# Reshaping a nanobody against an archaeal MoaD/ThiS family protein

The target is a MoaD/ThiS family protein from a Thermoprotei archaeon.

Target sequence: MKVNVYFYGVLKKFAGYSHIEVEVEENTSIKKLVRAVIKKINKADFAERFYDRNRDFVKPDIVVLINDKDINLLEGEKTIIKEGNKIVFIPSIHGG

Starting nanobody, numbered sequentially along the chain: QVQLQESGGGLVQAGGSLRLSCAASGRTGILISMGWFRQAPGKEREFVAAIRWAVGLTNYADSVKGRFTISRDNAKNTVYLQMNSLKPEDTAVYYCAALYLYSDGTVTLYWGQGTQVTVSS

A model of the two together, with the target as the first chain:
């Protein structure tokens, strides 16, 4: 299945794209999609800004929306994505 | 355009408390986060605290952790900063900030006008 992934703020700069299409298996979690995004972008500076190795997920300051809803209002990292979902990654306000 | 209206600043003695408020109004979008920055005379604007809007997750500068508490009222699009155990070093203009995502893909960071906090020794 295909999903649309959008990057905002500094993530857009590091990714080199405003958005990408990512192909994943059905019943893929947002956690697995994050791994697929890193592989598809394949840029070390993007991965360094985007991914937190200790959490095996996005950096803590990055908001993740599925169809405009924050995943923390859903099932968090385990939220299952569906075909045609709009996935948004956006850095929030924080101290660094 | 979004407008940010700060209130609650003033003069307080060291060890005292103040509560800042900032209400966001205007053009609708997805409110991603709100926060507070401060700028003392002759210094750069520095981060104080922020709250992710949907879920209330907070982040603080080390210099205020344990003394300041950021909170929100979702219904009023209003963020608060409870400042306890104030020190003269907290003297600054405090600015509210709000980060919005719009349907056209625009992401915009808005700033308030600032409210003065003065902590006397």
């Amino acid at each position: 299945m295909k999903v649309n992934v959008y990057f905002y703020g500094v993530l857009k700069k590091f990714a080199g794209y405003s958005h990408i299409e990512v192909e994943v298996e059905e019943n893929t979690s947002i956690k697995k999609l994050v791994r697929a995004v890193i592989k598809k972008i394949n840029k070390a500076d993007f991965a360094e800004r985007f991914y937190d190795r200790n959490r095996d997920f996005v950096k803590p300051d990055i908001v993740v929306l599925i169809n405009d809803k924050d995943i923390n209002l859903l099932e968090g990292e385990k939220t299952i994505i569906k075909e045609g979902n709009k996935i948004v990654f956006i850095p929030s306000i924080h101290g660094g | 355009q979004v407008q940010l209206q700060e209130s609650g600043g003033g003069l307080v003695q060291a060890g005292g408390s103040l509560r800042l408020s900032c209400a966001a109004s205007g053009r609708t979008g997805i409110l991603i986060s709100m926060g507070w920055f401060r700028q003392a005379p002759g210094k750069e604007r520095e981060f104080v605290a922020a709250i992710r809007w949907a879920v209330g997750l907070t982040n603080y500068a080390d210099s205020v952790k344990g003394r300041f508490t950021i909170s929100r009222d979702n219904a009023k699009n209003t963020v608060y900063l409870q400042m306890n155990s104030l020190k003269p070093e907290d003297t600054a203009v405090y600015y509210c900030a709000a980060l919005y995502l719009y349907s056209d893909g625009t992401v915009t960071l808005y700033w308030g006008q600032g409210t003065q906090v003065t902590v006397s020794s």

All structures and binding effects here are computed, not measured.

## CDR3 and CDR1 at the target's last strand and tail

The short version for L99F with G105L, both in CDR3: likely much worse binding than the starting design, our first parent. There, L99 rests against target I93 and G105 grazes target Y8. The mutant has no reliable modelled pose. Both swaps add bulk, so crowding is plausible, but this pair can't tell us which is responsible.

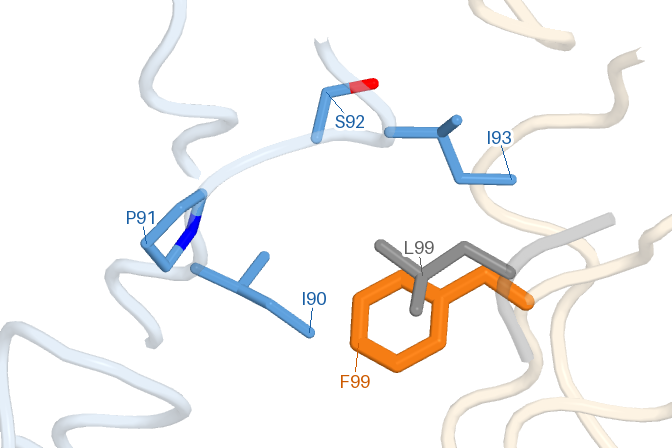
L99F near target I90, P91, S92 and I93, with the old side chain in gray, the new one in orange and target residues in blue. These views use one predicted model apiece and draw its polar contacts as dashes; some don't hold up in repeat predictions, and the text doesn't count them.

I32R, in CDR1, appears highly detrimental to predicted binding. The parent's I32 lies against target V63 and I90, while the mutant finds no convincing pose. A long, charged side chain is probably a poor match for this greasy patch.

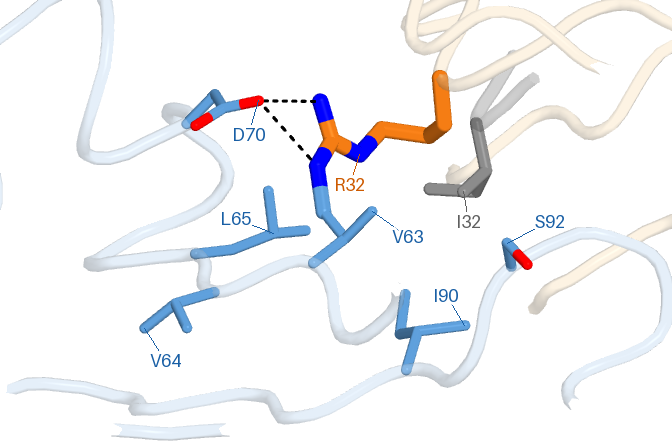
I32R beside target V63, L65, D70 and I90.

For the CDR1 mutant combining I30L and S33E, we'd expect stronger binding than the parent's. L30 keeps isoleucine's contact with target D68. E33 preserves serine's contact and backbone hydrogen bond with target I93, and also touches and hydrogen-bonds to target S92. Nearby, binder R52 trades its salt bridge with target D70 for a hydrogen bond to the target's I62 backbone. Glutamate's reach may help, though the swaps share the credit. Both carry forward.

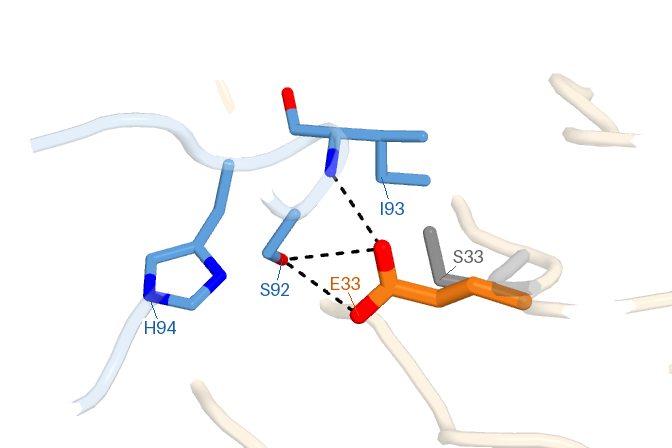
S33E alongside target S92, I93 and H94.

## CDR2 and the surface from target P60 to L73

The short version for E33S plus A54V: likely no change in binding. Serine gives up the hydrogen bond to target S92 but holds the one to the I93 backbone. In CDR2, valine reaches target D70 and L73, where alanine only brushed L73, and binder R52 regains its salt bridge. Gains and losses may cancel, and the parent stays.

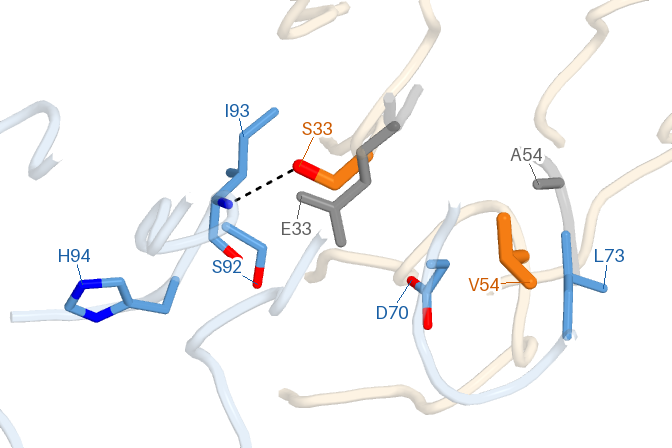
E33S and A54V with target D70, L73, S92, I93 and H94.

L57R, also in CDR2, appears inconsequential for predicted binding. Leucine only skims target N72, and arginine only skims target P60. Neither engages much of the surface, and we keep leucine.

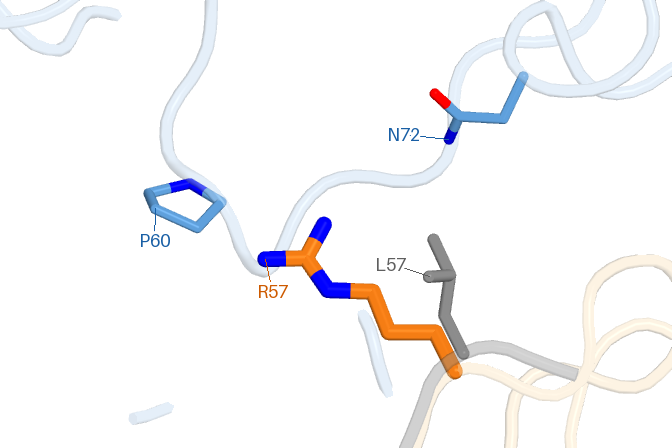
L57R near target P60 and N72.

With I32V and A54Q together, we'd expect binding to be stronger than the parent's. V32 touches both target V63 and I90, whereas this parent's I32 touches only V63. Q54 turns alanine's glancing contact into a close fit against target D70 and L73, with hydrogen bonds to the D68 and D70 backbone. Glutamine's long arm and amide tip seem suited to that loop, though either swap could drive the gain. Binder R52 loses its bond to target I62, and this mutant becomes the parent.

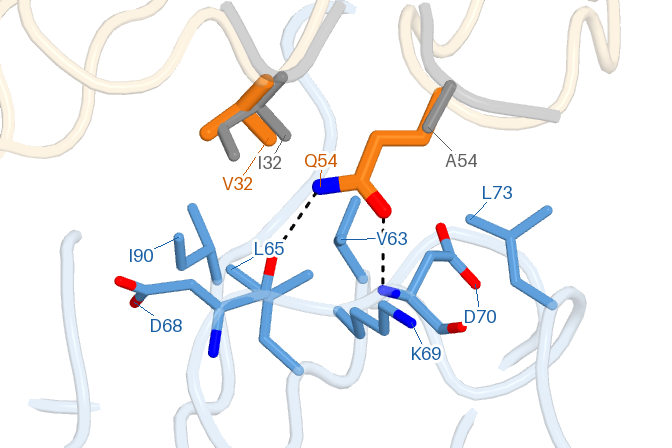
A54Q and I32V among target V63, L65, D68, K69, D70, L73 and I90.

## The outskirts of CDR1 and CDR3

The short version for T28S: likely no change in binding. Neither side chain at this CDR1 position makes lasting contact with the target, so removing a methyl group probably costs little. T28 stays.

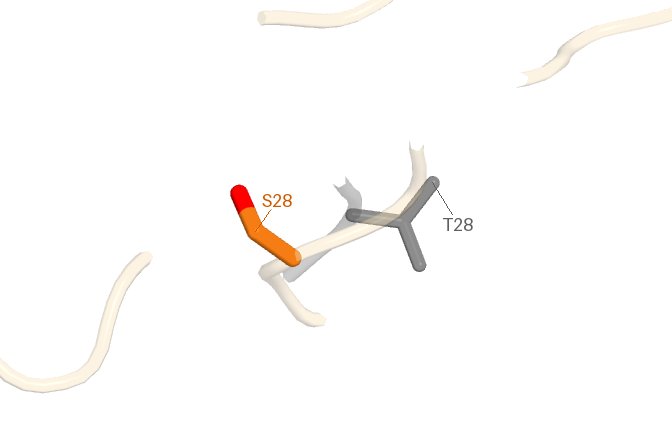
T28S, with no target residue close enough to draw.

T108Y, in CDR3, appears to make no difference to predicted binding. Tyrosine offers a large aromatic surface but, like threonine, finds no steady partner on the target. The parent is unchanged.

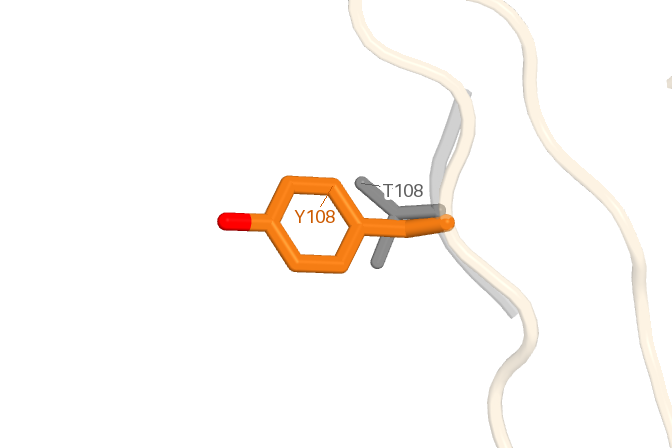
T108Y, with no target residue near enough to show.

## Where CDR1 and CDR2 meet the target

For the L30I and Q54S mutant, we'd expect binding to be far weaker than the parent's. Position 30 touches target D68 either way. S54, however, loses both of glutamine's backbone hydrogen bonds and hardly reaches target D70 or L73. The shorter side chain is the more obvious suspect, although the two swaps aren't separated here.

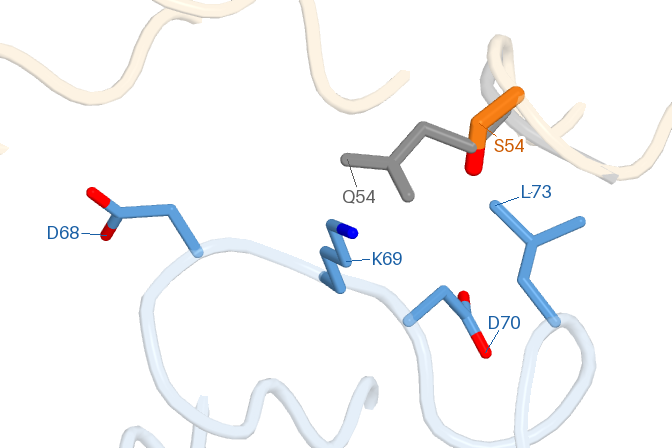
Q54S facing target D68, K69, D70 and L73.

The short version for L57R on the current parent: likely no change in binding. L57 has no steady target contact, while arginine now forms a hydrogen bond to the target's P60 backbone. A bond at the rim may be worth little when water can do the same job. Leucine stays.

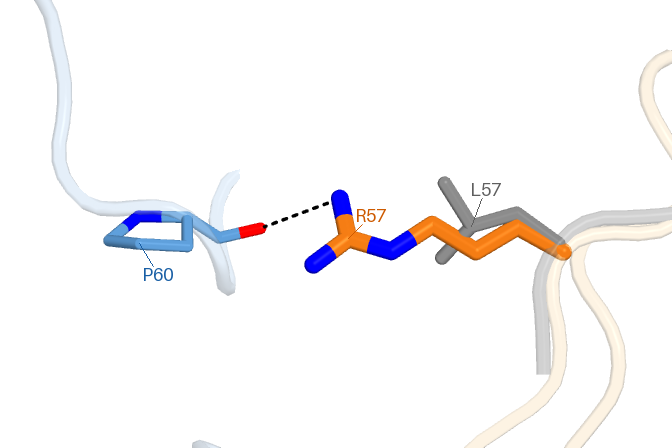
L57R next to target P60.

V32P with R52W appears very damaging to predicted binding. Proline keeps valine's contact with target I90 but loses V63, and it constrains the CDR1 backbone. In CDR2, arginine touches target V63 and hydrogen-bonds to the P60 backbone. Tryptophan spreads across target D61, I62, V63 and S92, but drops that bond and the positive charge near the target's aspartates. Either swap could be at fault, and neither is kept.

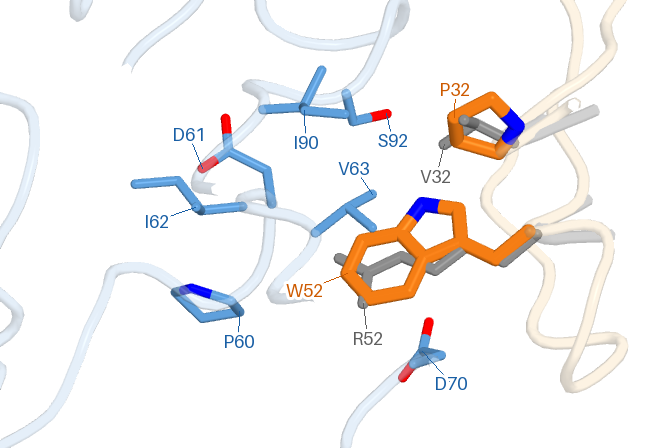
R52W and V32P with target P60, D61, I62, V63, D70, I90 and S92.

For E33T, we'd expect much weaker binding than the parent's. Threonine still hydrogen-bonds to target S92 and touches I93, but loses the close fit against S92 and the bond to the I93 backbone. Both glutamate and serine make that backbone bond, which suggests it matters more than the one to S92. A new hydrogen bond from binder N59 to target H94 doesn't make up the difference, so E33 stays.

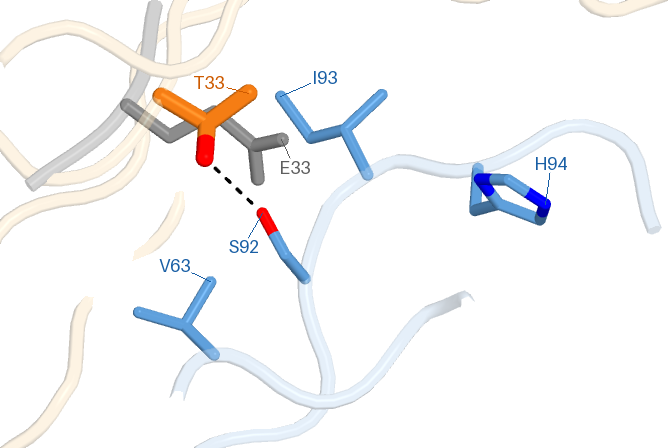
E33T near target V63, S92, I93 and H94.

The short version for L30Y plus V55A: likely much worse binding. Y30 replaces leucine's contact with target D68 with a hydrogen bond to its backbone, and leans on target L65. In CDR2, valine sits snugly against target D70, N72 and L73, which alanine scarcely reaches. Neighboring binder Q54 also loses its hold on D70. A loosened CDR2 could explain the drop, though tyrosine may contribute. We keep the parent.

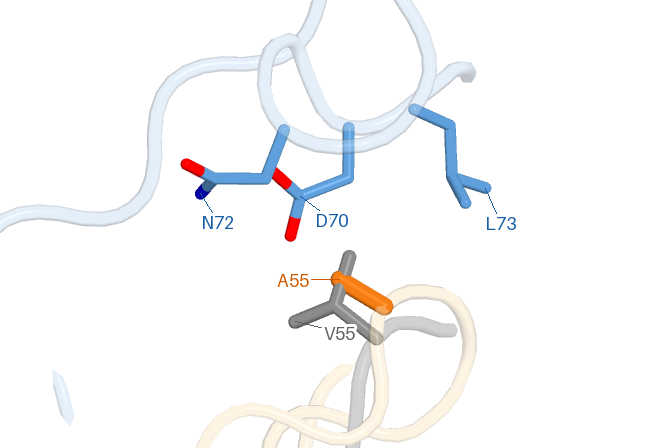
V55A opposite target D70, N72 and L73.

## Side chains facing target I93 and L73

G35D, at the end of CDR1, appears detrimental to predicted binding. Glycine only grazes target I93. Aspartate presses against it, while binder A50 loses its I93 contact and L109 gains one. Putting a charge beside this hydrophobic side chain probably costs more than the contact returns, and G35 stays.

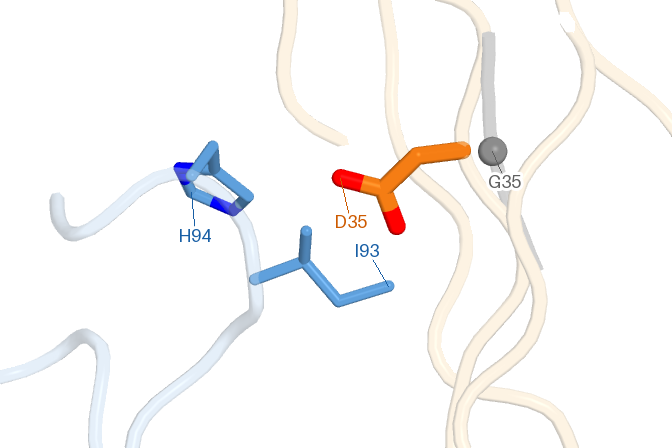
G35D beside target I93 and H94.

For Q54I, we'd expect binding to be far weaker than the parent's. Isoleucine still touches target L73, but loses contact with D70 and has no polar group for the hydrogen bonds to the D68 and D70 backbone. Binder R52 recovers its salt bridge with D70, apparently to little avail. This lone swap supports a real role for glutamine's amide, and Q54 stays.

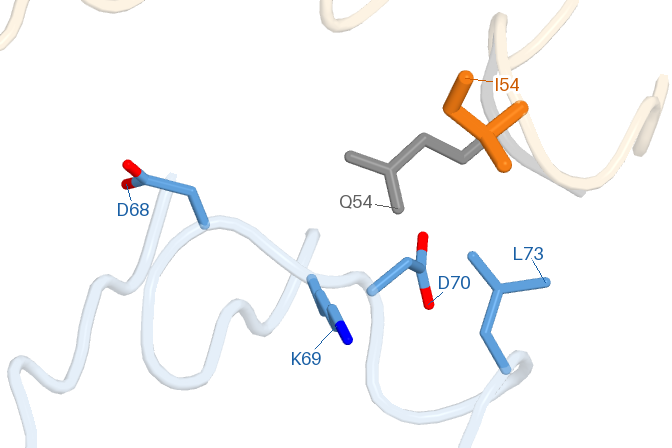
Q54I facing target D68, K69, D70 and L73.

## CDR3 around target Y8

The short version for G105L alone: likely better binding. Leucine preserves the parent's hydrogen bond from the position 105 backbone to target Y8, and adds contacts with target Y6 and K86. Their aromatic ring and hydrocarbon stem plausibly give it a nonpolar resting place, outweighing the contact that binder L101 loses with Y8. In hindsight, L99F looks like the problem in the first mutant, although the parents differ. G105L is kept.

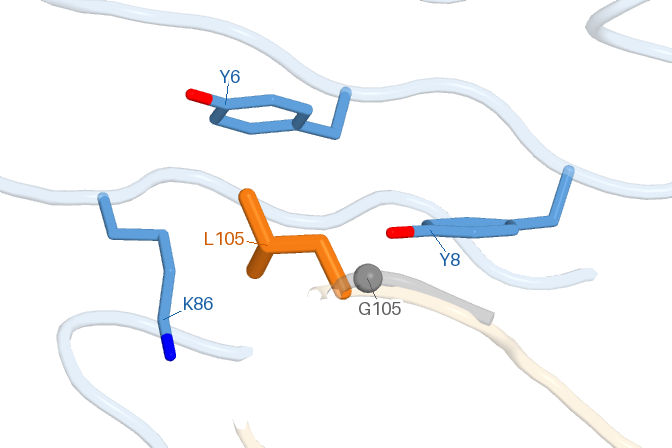
G105L with target Y6, Y8 and K86.

## What this target wants from a binder

The best design carries I30L, I32V, S33E, A54Q and G105L. It has a confidently modelled interface and is predicted to bind far better than the starting nanobody.

Final sequence: QVQLQESGGGLVQAGGSLRLSCAASGRTGLLVEMGWFRQAPGKEREFVAAIRWQVGLTNYADSVKGRFTISRDNAKNTVYLQMNSLKPEDTAVYYCAALYLYSDLTVTLYWGQGTQVTVSS

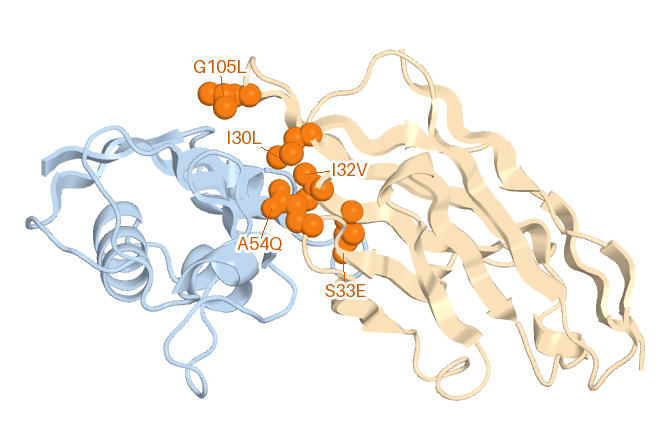
The final complex, with the target in pale blue, the binder in pale orange and side chains that differ from the start as orange spheres.

The predictions favor nonpolar cover for the target's hydrophobic spots. Binder F37, A50 and L99 surround target I93, a compact V32 meets V63 and I90, and V107 covers Y8 and I90. Binder V55 fits against target D70, N72 and L73, while L105 extends the interface to Y6 and K86.

They also favor polar side chains that reach the target's backbone: binder E33 to I93, Q54 to D68 and D70, and possibly R52 to P60. The swaps at binder positions 28, 57 and 108 make little predicted difference.

The clearest things to avoid are arginine at binder position 32, aspartate at 35, threonine at 33 and isoleucine at 54. Phenylalanine at 99, proline at 32, tryptophan at 52, and shortening Q54 or V55 also look risky, though those appear only in paired swaps.